The starting design is a 63-residue minibinder that lies mainly with its first helix against a helical surface of the target, a SpoU-type tRNA/rRNA methyltransferase domain-containing protein from Lentisphaerota.

Target sequence: MQEGDRTTPVSSAVLPVVVVLDSLRSAFNVGNIFRLAEATRVERIVTCGCTATPPHPKLAKTARGCDASVPCRHVDTAAVALDELHQQGYAVYGVETAATAEVIWKAAWRLPAAIVFGNEALGISHEALARCDGFVRLPCFGTKNSINVGNCAAVVLYQVLGQWLAGREV

Starting binder sequence: MLSDEIKRAFARLFVDMNVDFWEEAKKEDPGLDEADYIERAMEQLIPEDMFEFVREEYRKYRQ

Computed backbone of the complex, before any changes:
């Protein structure tokens, strides 16, 4: 139990993860990521670059109201966002398709974490890649599969949630 | 290790999201089968021990 007054927010159900969306093209995928963030109770979403940010009509169609409940902040570039998160003590992980990245279901997350999802076509920006402390991978479906970043987010967020819940019993 | 409760919660959301993804995808590919779409997404992304949870939740979704 936290000592004293409420100088540190205590939401025992909040997953200590920030989702960083580096220039996602599809507002529909962003909306589904809001659903995932609400379901796993991540701290917040940070949208960067051209990523659709609430309020946004196309995002709202798939967010199913979660765009109103999940804290969200827009930052001009992922590099700026990740520098701020490093200063706040977050370990930064990029979700990559490269063969050298570690397979997601074997990842050992350091928490609190910032997890970066990149542009459906271009991946994570070079500047953001330079700021990642580690990388995890999932296969991405096909070249026209902007929908697949939502599935990637689902797998990643539920895996880190599983680790966090197991660790809380210690 | 994810508990069975968390695995079911994931599977349920995974199915719900992928039905939405399929509905969007079939607008450009009308012959795209929903079950095949979800099976393919599942087989490519998630570990084998999750497959039956996803299949069970999909069957419930369509009852």
């Amino acid at each position: 139990m936290q000592e004293g007054d409420r100088t540190t927010p205590v939401s025992s159900a909040v997953l200590p993860v920030v989702v960083v969306l580096d220039s996602l093209r599809s507002a529909f995928n962003v909306g589904n990521i809001f659903r995932l963030a609400e379901a796993t109770r991540v701290e917040r979403i940070v949208t960067c670059g051209c990523t659709a940010t609430p309020p946004h009509p196309k995002l709202a169609k798939t967010a199913r109201g979660c765009d109103a409940s999940v804290p969200c902040r827009h930052v001009d570039t992922a590099a700026v966002a990740l520098d701020e998160l490093h200063q706040q003590g977050y370990a930064v992980y990029g979700v990559e398709t490269a063969a050298t990245a570690e397979v997601i279901w074997k990842a050992a997350w350091r928490l609190p974490a910032a997890i970066v999802f990149g542009n459906e076509a271009l991946g994570i920006s070079h500047e953001a890649l330079a700021r990642c402390d580690g990388f995890v991978r999932l296969p991405c479906f096909g070249t026209k599969n902007s929908i697949n970043v939502g599935n990637c987010a689902a797998v990643v967020l539920y895996q880190v949630l599983g680790q966090w819940l197991a660790g809380r019993e210690v | 290790m994810l508990s069975d409760e968390i695995k079911r919660a994931f599977a349920r959301l995974f199915v719900d999201m992928n039905v939405d993804f399929w509905e969007e995808a079939k607008k450009e590919d009308p012959g795209l089968d929903e079950a095949d779409y979800i099976e393919r997404a599942m087989e490519q992304l998630i570990p084998e021990d999750m497959f039956e949870f996803v299949r069970e939740e999909y069957r419930k979704y369509r009852q």

Along that helix, the binder's Phe10, Leu13 and Met17 cover a nonpolar stretch formed by the target's Leu36, Ala154, Val155 and Tyr158. The binder's Asp16 and Asp20 pair with target arginines, and its Asn18 hydrogen-bonds to the target's Asn151. Farther along the binder, Gln44 and Leu45 rest against the target's Phe141.

All structures and effects described here are predictions from a model, and none has been checked by experiment. Each variant is compared with the parent sequence, meaning the best design up to that point, and every mutation is in the binder.

What happens on changing methionine 17 to serine, in the first helix?

Result: The variant is predicted to bind worse. Met17 lies against the target's Leu36, whereas the serine variant has no reliable modelled placement. A short, polar side chain probably leaves that greasy surface uncovered.

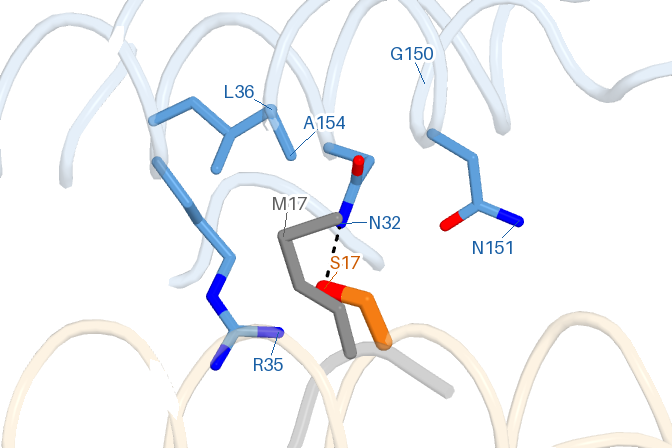
Methionine 17 to serine near the target's Asn32, Leu36 and Asn151, with the old side chain gray, the new one orange and target residues blue. Throughout, dashed lines are the polar contacts of just the one model drawn; the description keeps to bonds found in a majority of the models.

How does phenylalanine 10 to tryptophan, in the same helix, compare?

Result: It scores about level with the parent sequence, which is kept. Tryptophan covers the target's Ala154, Val155 and Tyr158 just as phenylalanine does. The larger ring appears to fit, though the binder's Ile6, Leu13 and Phe21 lose contacts elsewhere.

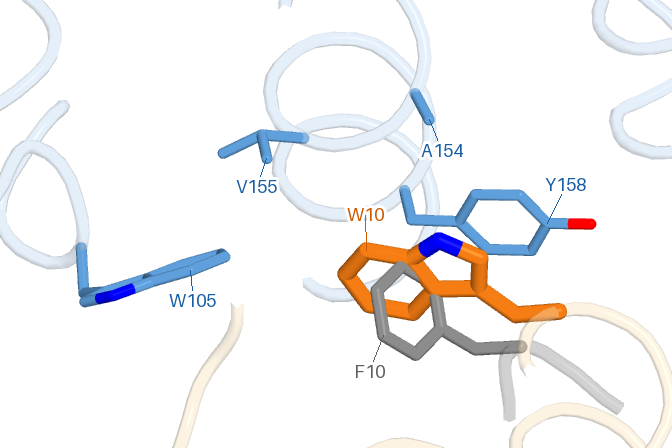
Phenylalanine 10 to tryptophan, with the target's Trp105, Ala154, Val155 and Tyr158.

What about phenylalanine 10 to valine?

Result: The calculation strongly disfavors it, and cannot place the binder with confidence. Valine is nonpolar but probably far too short to span the patch from the target's Ala154 to Tyr158 as the ring does.

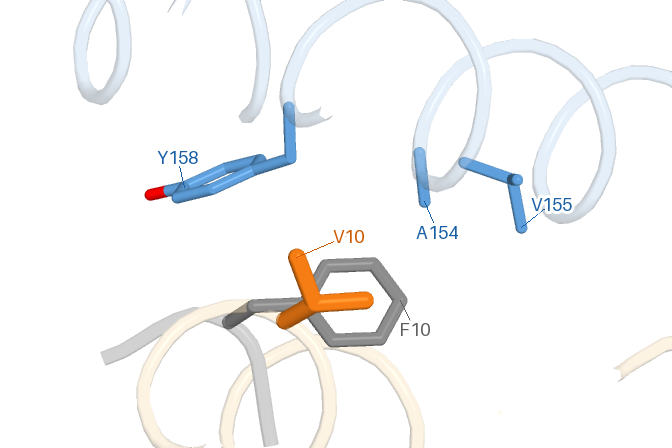
Phenylalanine 10 to valine, with the target's Ala154, Val155 and Tyr158.

Does leucine 2 to tyrosine, ahead of the first helix, make a difference?

Result: Predicted binding is essentially unchanged, so Leu2 stays. Either side chain rests on the target's Gly162, and a new contact between the binder's Met17 and the target's Gly150 brings no clear benefit.

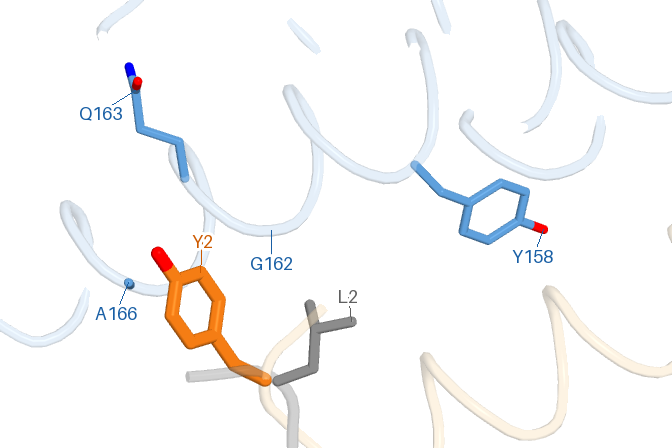
Leucine 2 to tyrosine, with the target's Tyr158, Gly162 and Gln163.

What is the effect of aspartate 20 to arginine, in the first helix?

Result: This variant scores below the parent sequence. Asp20 forms salt bridges with the target's Arg35 and Arg64, while the arginine variant settles into no dependable arrangement. Reversing the charge probably turns attraction into repulsion.

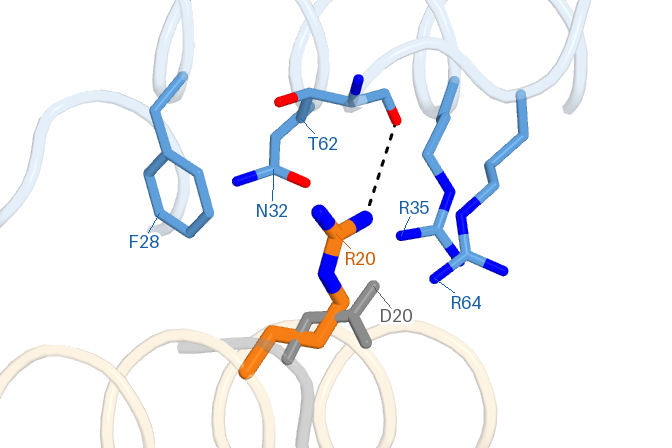
Aspartate 20 to arginine, with the target's Arg35, Thr62 and Arg64.

How does phenylalanine 10 to leucine fare?

Result: It is disfavored by the calculation, though less severely than valine. The ring's packing on the target's Ala154, Val155 and Tyr158 again gives way to an uncertain placement. Taken together, the variants here suggest a need for a large, flat side chain.

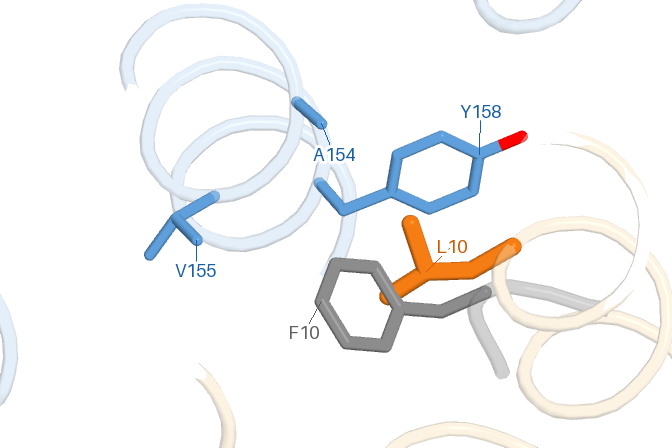
Phenylalanine 10 to leucine, with the target's Ala154, Val155 and Tyr158.

What follows from glutamate 24 to tyrosine, late in the first helix?

Result: The variant is predicted to bind better and becomes the parent sequence. Glu24 only grazes the target's Phe28, but tyrosine lies against Phe28, Lys61 and Thr62, plausibly because its ring offers a broad packing surface. Nearby, the binder's Phe14 gains contact with the target's Asn151, and Met17 gains a backbone hydrogen bond to the target's Asn32 and contact with Gly150. The binder's Phe21 leaves those same target residues.

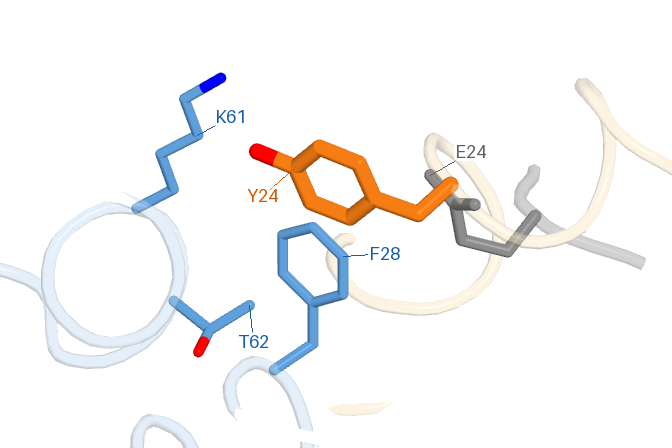
Glutamate 24 to tyrosine, with the target's Phe28, Lys61 and Thr62.

And if the next mutation is tyrosine 24 to arginine?

Result: The variant scores below its parent, so tyrosine stays. Arginine still touches the target's Phe28 but loses Lys61 and Thr62, perhaps because a flexible, positive side chain is a poor substitute for a ring beside a lysine. The binder's Phe10, Phe14 and Met17 also lose interactions, while Asp16 and Phe21 gain some.

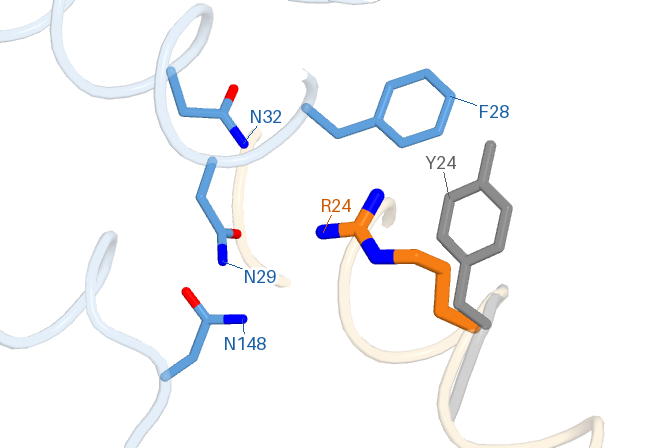
Tyrosine 24 to arginine, with the old binder laid onto the new pose and the target's Phe28, Asn29, Asn32 and Asn148 drawn.

Where does phenylalanine 21 to methionine, in the first helix, leave the design?

Result: The calculation favors it, and Met21 is carried forward alongside Tyr24. In the parent, Phe21 contacts the target's Phe28 and Asn29. Methionine keeps only Phe28, and the backbone hydrogen bond between the binder's Met17 and the target's Asn32 disappears. These losses do not explain the gain, though a flexible chain may fit more easily beside Tyr24.

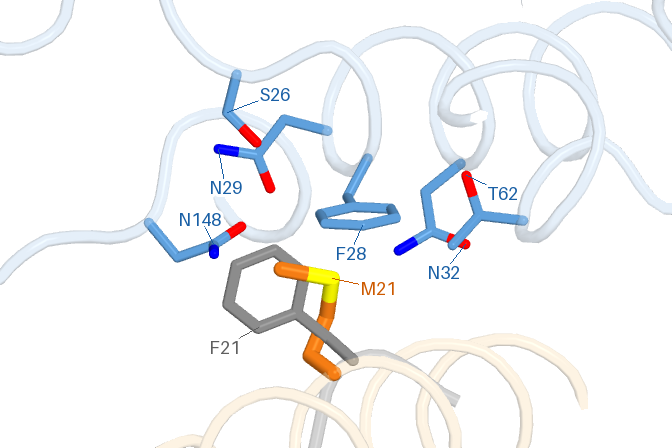
Phenylalanine 21 to methionine, with the target's Phe28, Asn29 and Asn32.

What does leucine 45 to phenylalanine do, in the loop after the second helix?

Result: Predicted binding is far worse. Leu45 now nestles among the target's Leu138, Ile147, Asn151 and Cys152. Phenylalanine keeps Asn151 and Cys152 but trades the nonpolar Leu138 and Ile147 for Asn148, and the binder's Gln44 also loses Ile147. The rigid ring is probably the wrong shape for this recess.

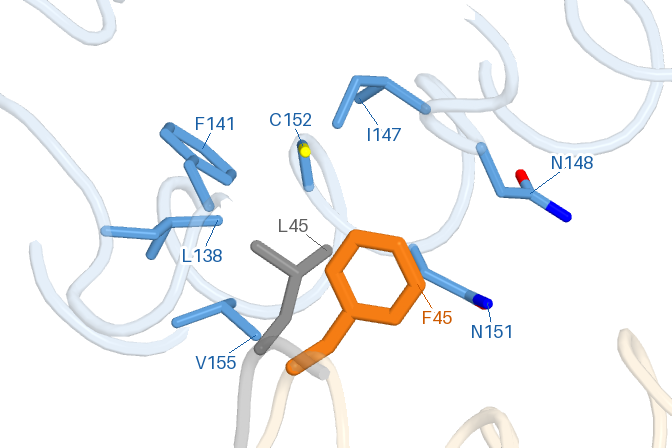
Leucine 45 to phenylalanine, with the target's Leu138, Ile147, Asn148, Asn151 and Cys152.

How is methionine 50 to tryptophan, in the third helix, judged?

Result: It scores above the parent sequence and is adopted. Met50 has no consistent partner on the target, whereas tryptophan reaches the target's Trp105. This added aromatic packing seems to outweigh contacts lost by the binder's Ile6 and Gln44.

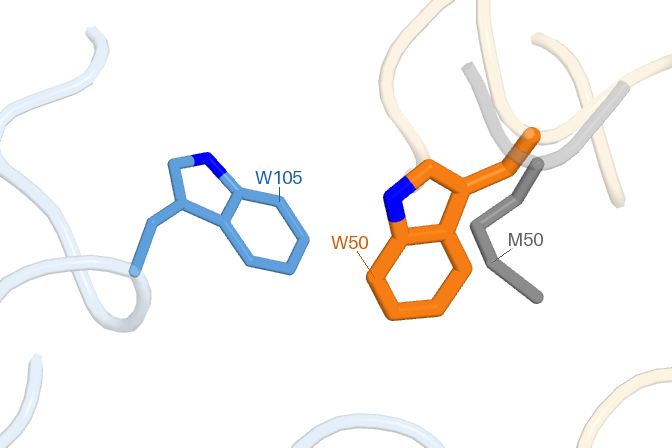
Methionine 50 to tryptophan, with the target's Trp105.

What comes of isoleucine 46 to valine, in the loop before the third helix?

Result: This variant is predicted to bind better and becomes the new parent. Both side chains merely brush the target's Val155, but the binder's Trp50 now packs against it. Trimming position 46 may give the tryptophan room to settle.

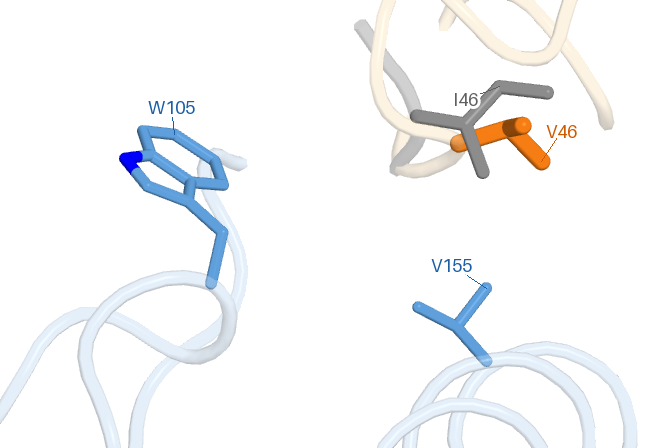
Isoleucine 46 to valine, with the target's Trp105 and Val155.

How does tyrosine 24 to histidine turn out?

Result: It scores far below the parent sequence. Both rings contact the target's Phe28, which by now is tyrosine's only steady partner. The binder's Met21 gains the target's Asn148, but its Leu2 loses Gln159 and its Trp50 loses Val155. The smaller, more polar ring may anchor the helix less well, although the local contacts do not account for so large a drop.

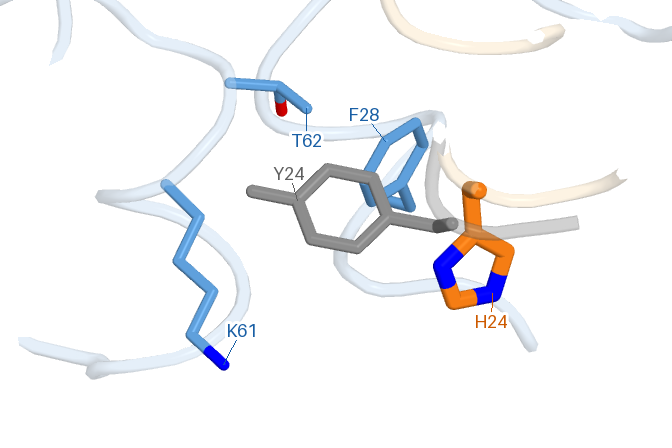
Tyrosine 24 to histidine, with the target's Phe28, Lys61 and Thr62.

What does the calculation make of arginine 12 to aspartate, in the first helix?

Result: It shows no clear preference, and Arg12 stays. Neither side chain makes a lasting contact with the target, which probably explains why reversing the charge matters so little.

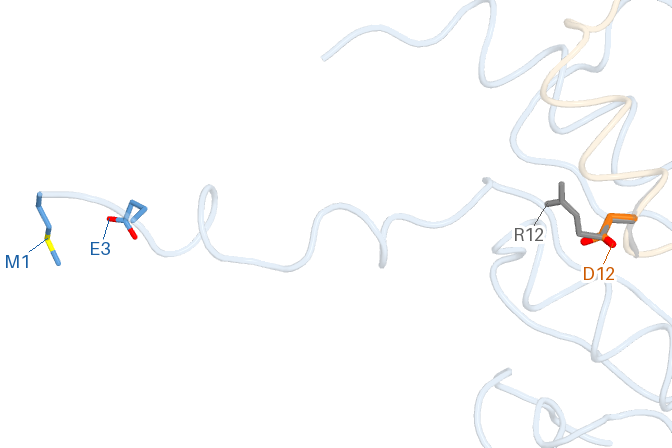
Arginine 12 to aspartate, with the target's Met1 and Glu3.

What happens with phenylalanine 14 to methionine, also in the first helix?

Result: The mutation is disfavored by the calculation. Methionine keeps the ring's contact with the target's Asn151 and adds Ala154. The binder's Leu13 gains the target's Tyr158, and its Leu45 exchanges Cys152 for Val155. The contacts offer no clear explanation, but the rigid ring may help hold neighboring side chains in place.

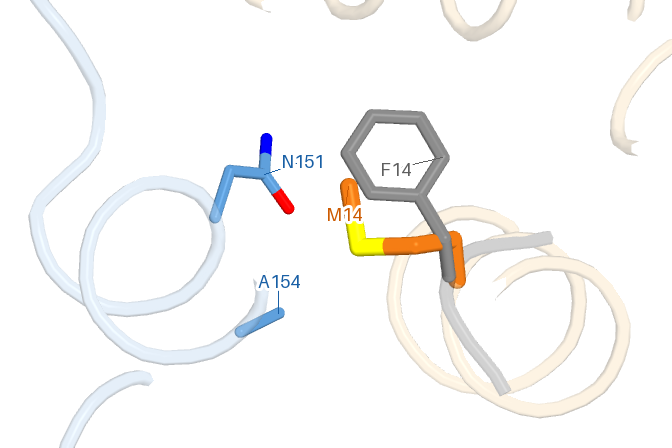
Phenylalanine 14 to methionine, with the target's Asn151 and Ala154.

What is the outcome of arginine 12 to valine?

Result: The variant scores about the same as its parent and is not adopted. Like arginine, the small nonpolar side chain finds no steady partner on the target.

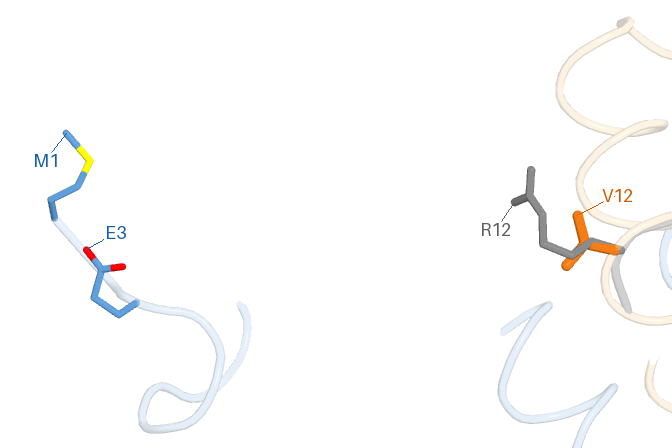
Arginine 12 to valine, with the target's Met1 and Glu3.

And arginine 12 to glutamate?

Result: Predicted binding again hardly moves, and the parent is kept. Glutamate also stays clear of lasting contact. With positive, negative and nonpolar residues faring alike, position 12 appears to lie outside the working interface.

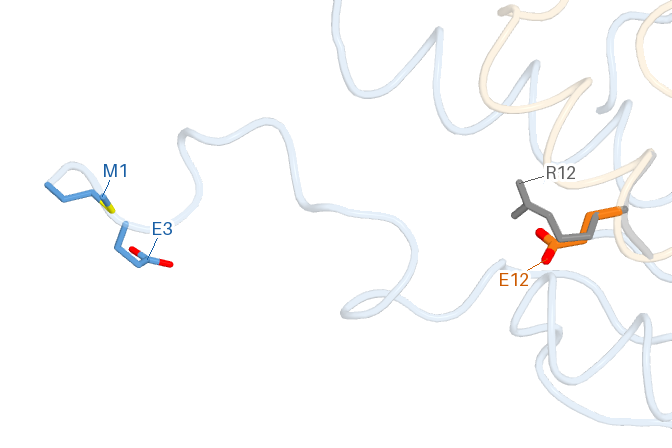
Arginine 12 to glutamate, with the target's Met1 and Glu3.

How does alanine 9 to serine, in the first helix, perform?

Result: It is neither favored nor disfavored, so Ala9 remains. Alanine only skims the target's Tyr158, while serine packs against it and forms a hydrogen bond. That bond may do little more than replace those the hydroxyl groups would make with water.

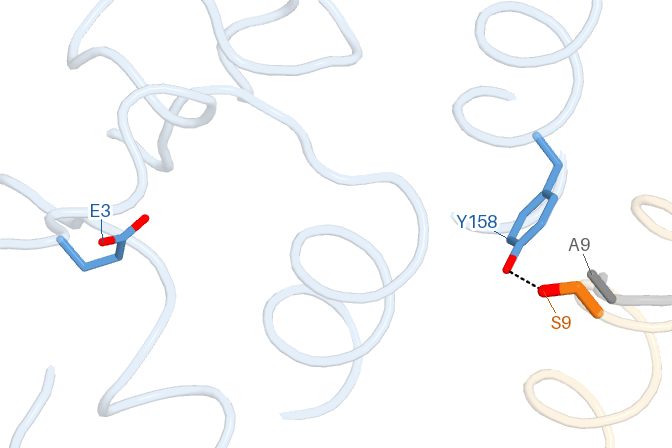
Alanine 9 to serine, with the target's Glu3 and Tyr158.

What is the effect of aspartate 20 to glutamate?

Result: The two score about equally, and Asp20 is retained. Glutamate keeps the salt bridge to the target's Arg64, loses the one to Arg35 and touches Thr62, while the binder's Asp16 gains a salt bridge to Arg64. Set beside the arginine variant, this suggests that negative charge matters more here than exact length.

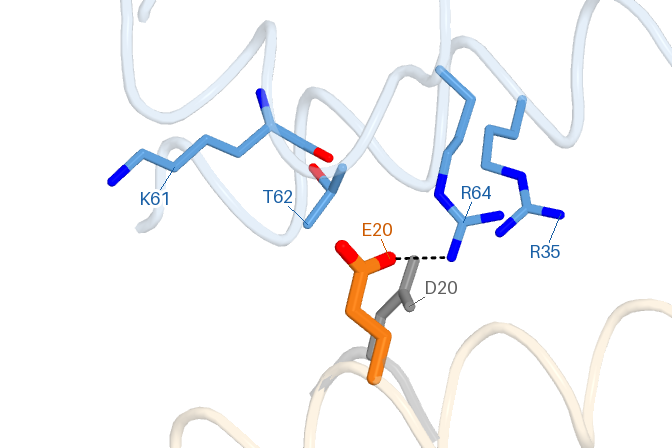
Aspartate 20 to glutamate, with the target's Arg35, Thr62 and Arg64.

The best design overall combines glutamate 24 to tyrosine, phenylalanine 21 to methionine, methionine 50 to tryptophan and isoleucine 46 to valine. It is predicted to bind far better than the starting design, and its interface is modelled with confidence.

Final binder sequence: MLSDEIKRAFARLFVDMNVDMWEYAKKEDPGLDEADYIERAMEQLVPEDWFEFVREEYRKYRQ

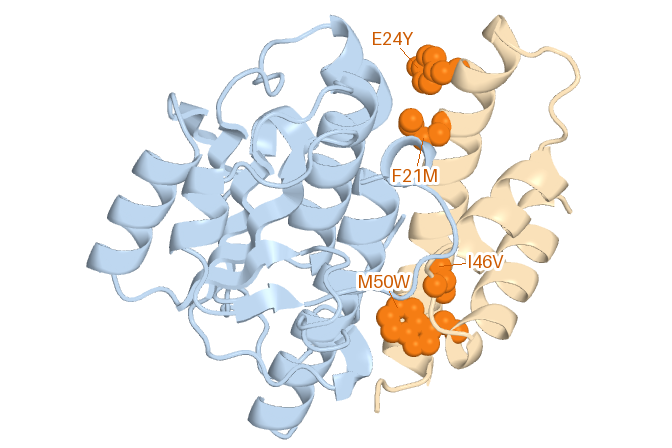
The whole final complex, with the target pale blue, the binder pale orange and the side chains that differ from the start as orange spheres.

Against this target, the predictions favor a helix with a large aromatic residue at binder position 10, over the target's Ala154, Val155 and Tyr158. They also favor phenylalanine at 14 against Asn151, a long nonpolar side chain such as methionine at 17 against Leu36, and an acidic residue at 20 facing Arg35 and Arg64. The target's Phe28 is best served, among the residues tried, by methionine at 21 and tyrosine at 24. Beyond that helix, the preferred set is leucine at 45 beside the target's Asn151 and Cys152, valine at 46, and tryptophan at 50 near the target's Trp105 and Val155.

The substitutions tried at binder positions 2, 9 and 12 make little predicted difference. The calculations argue against smaller aliphatic residues at 10, methionine at 14, serine at 17, a positive charge at 20, arginine or histidine in place of Tyr24, and a bulky ring at 45.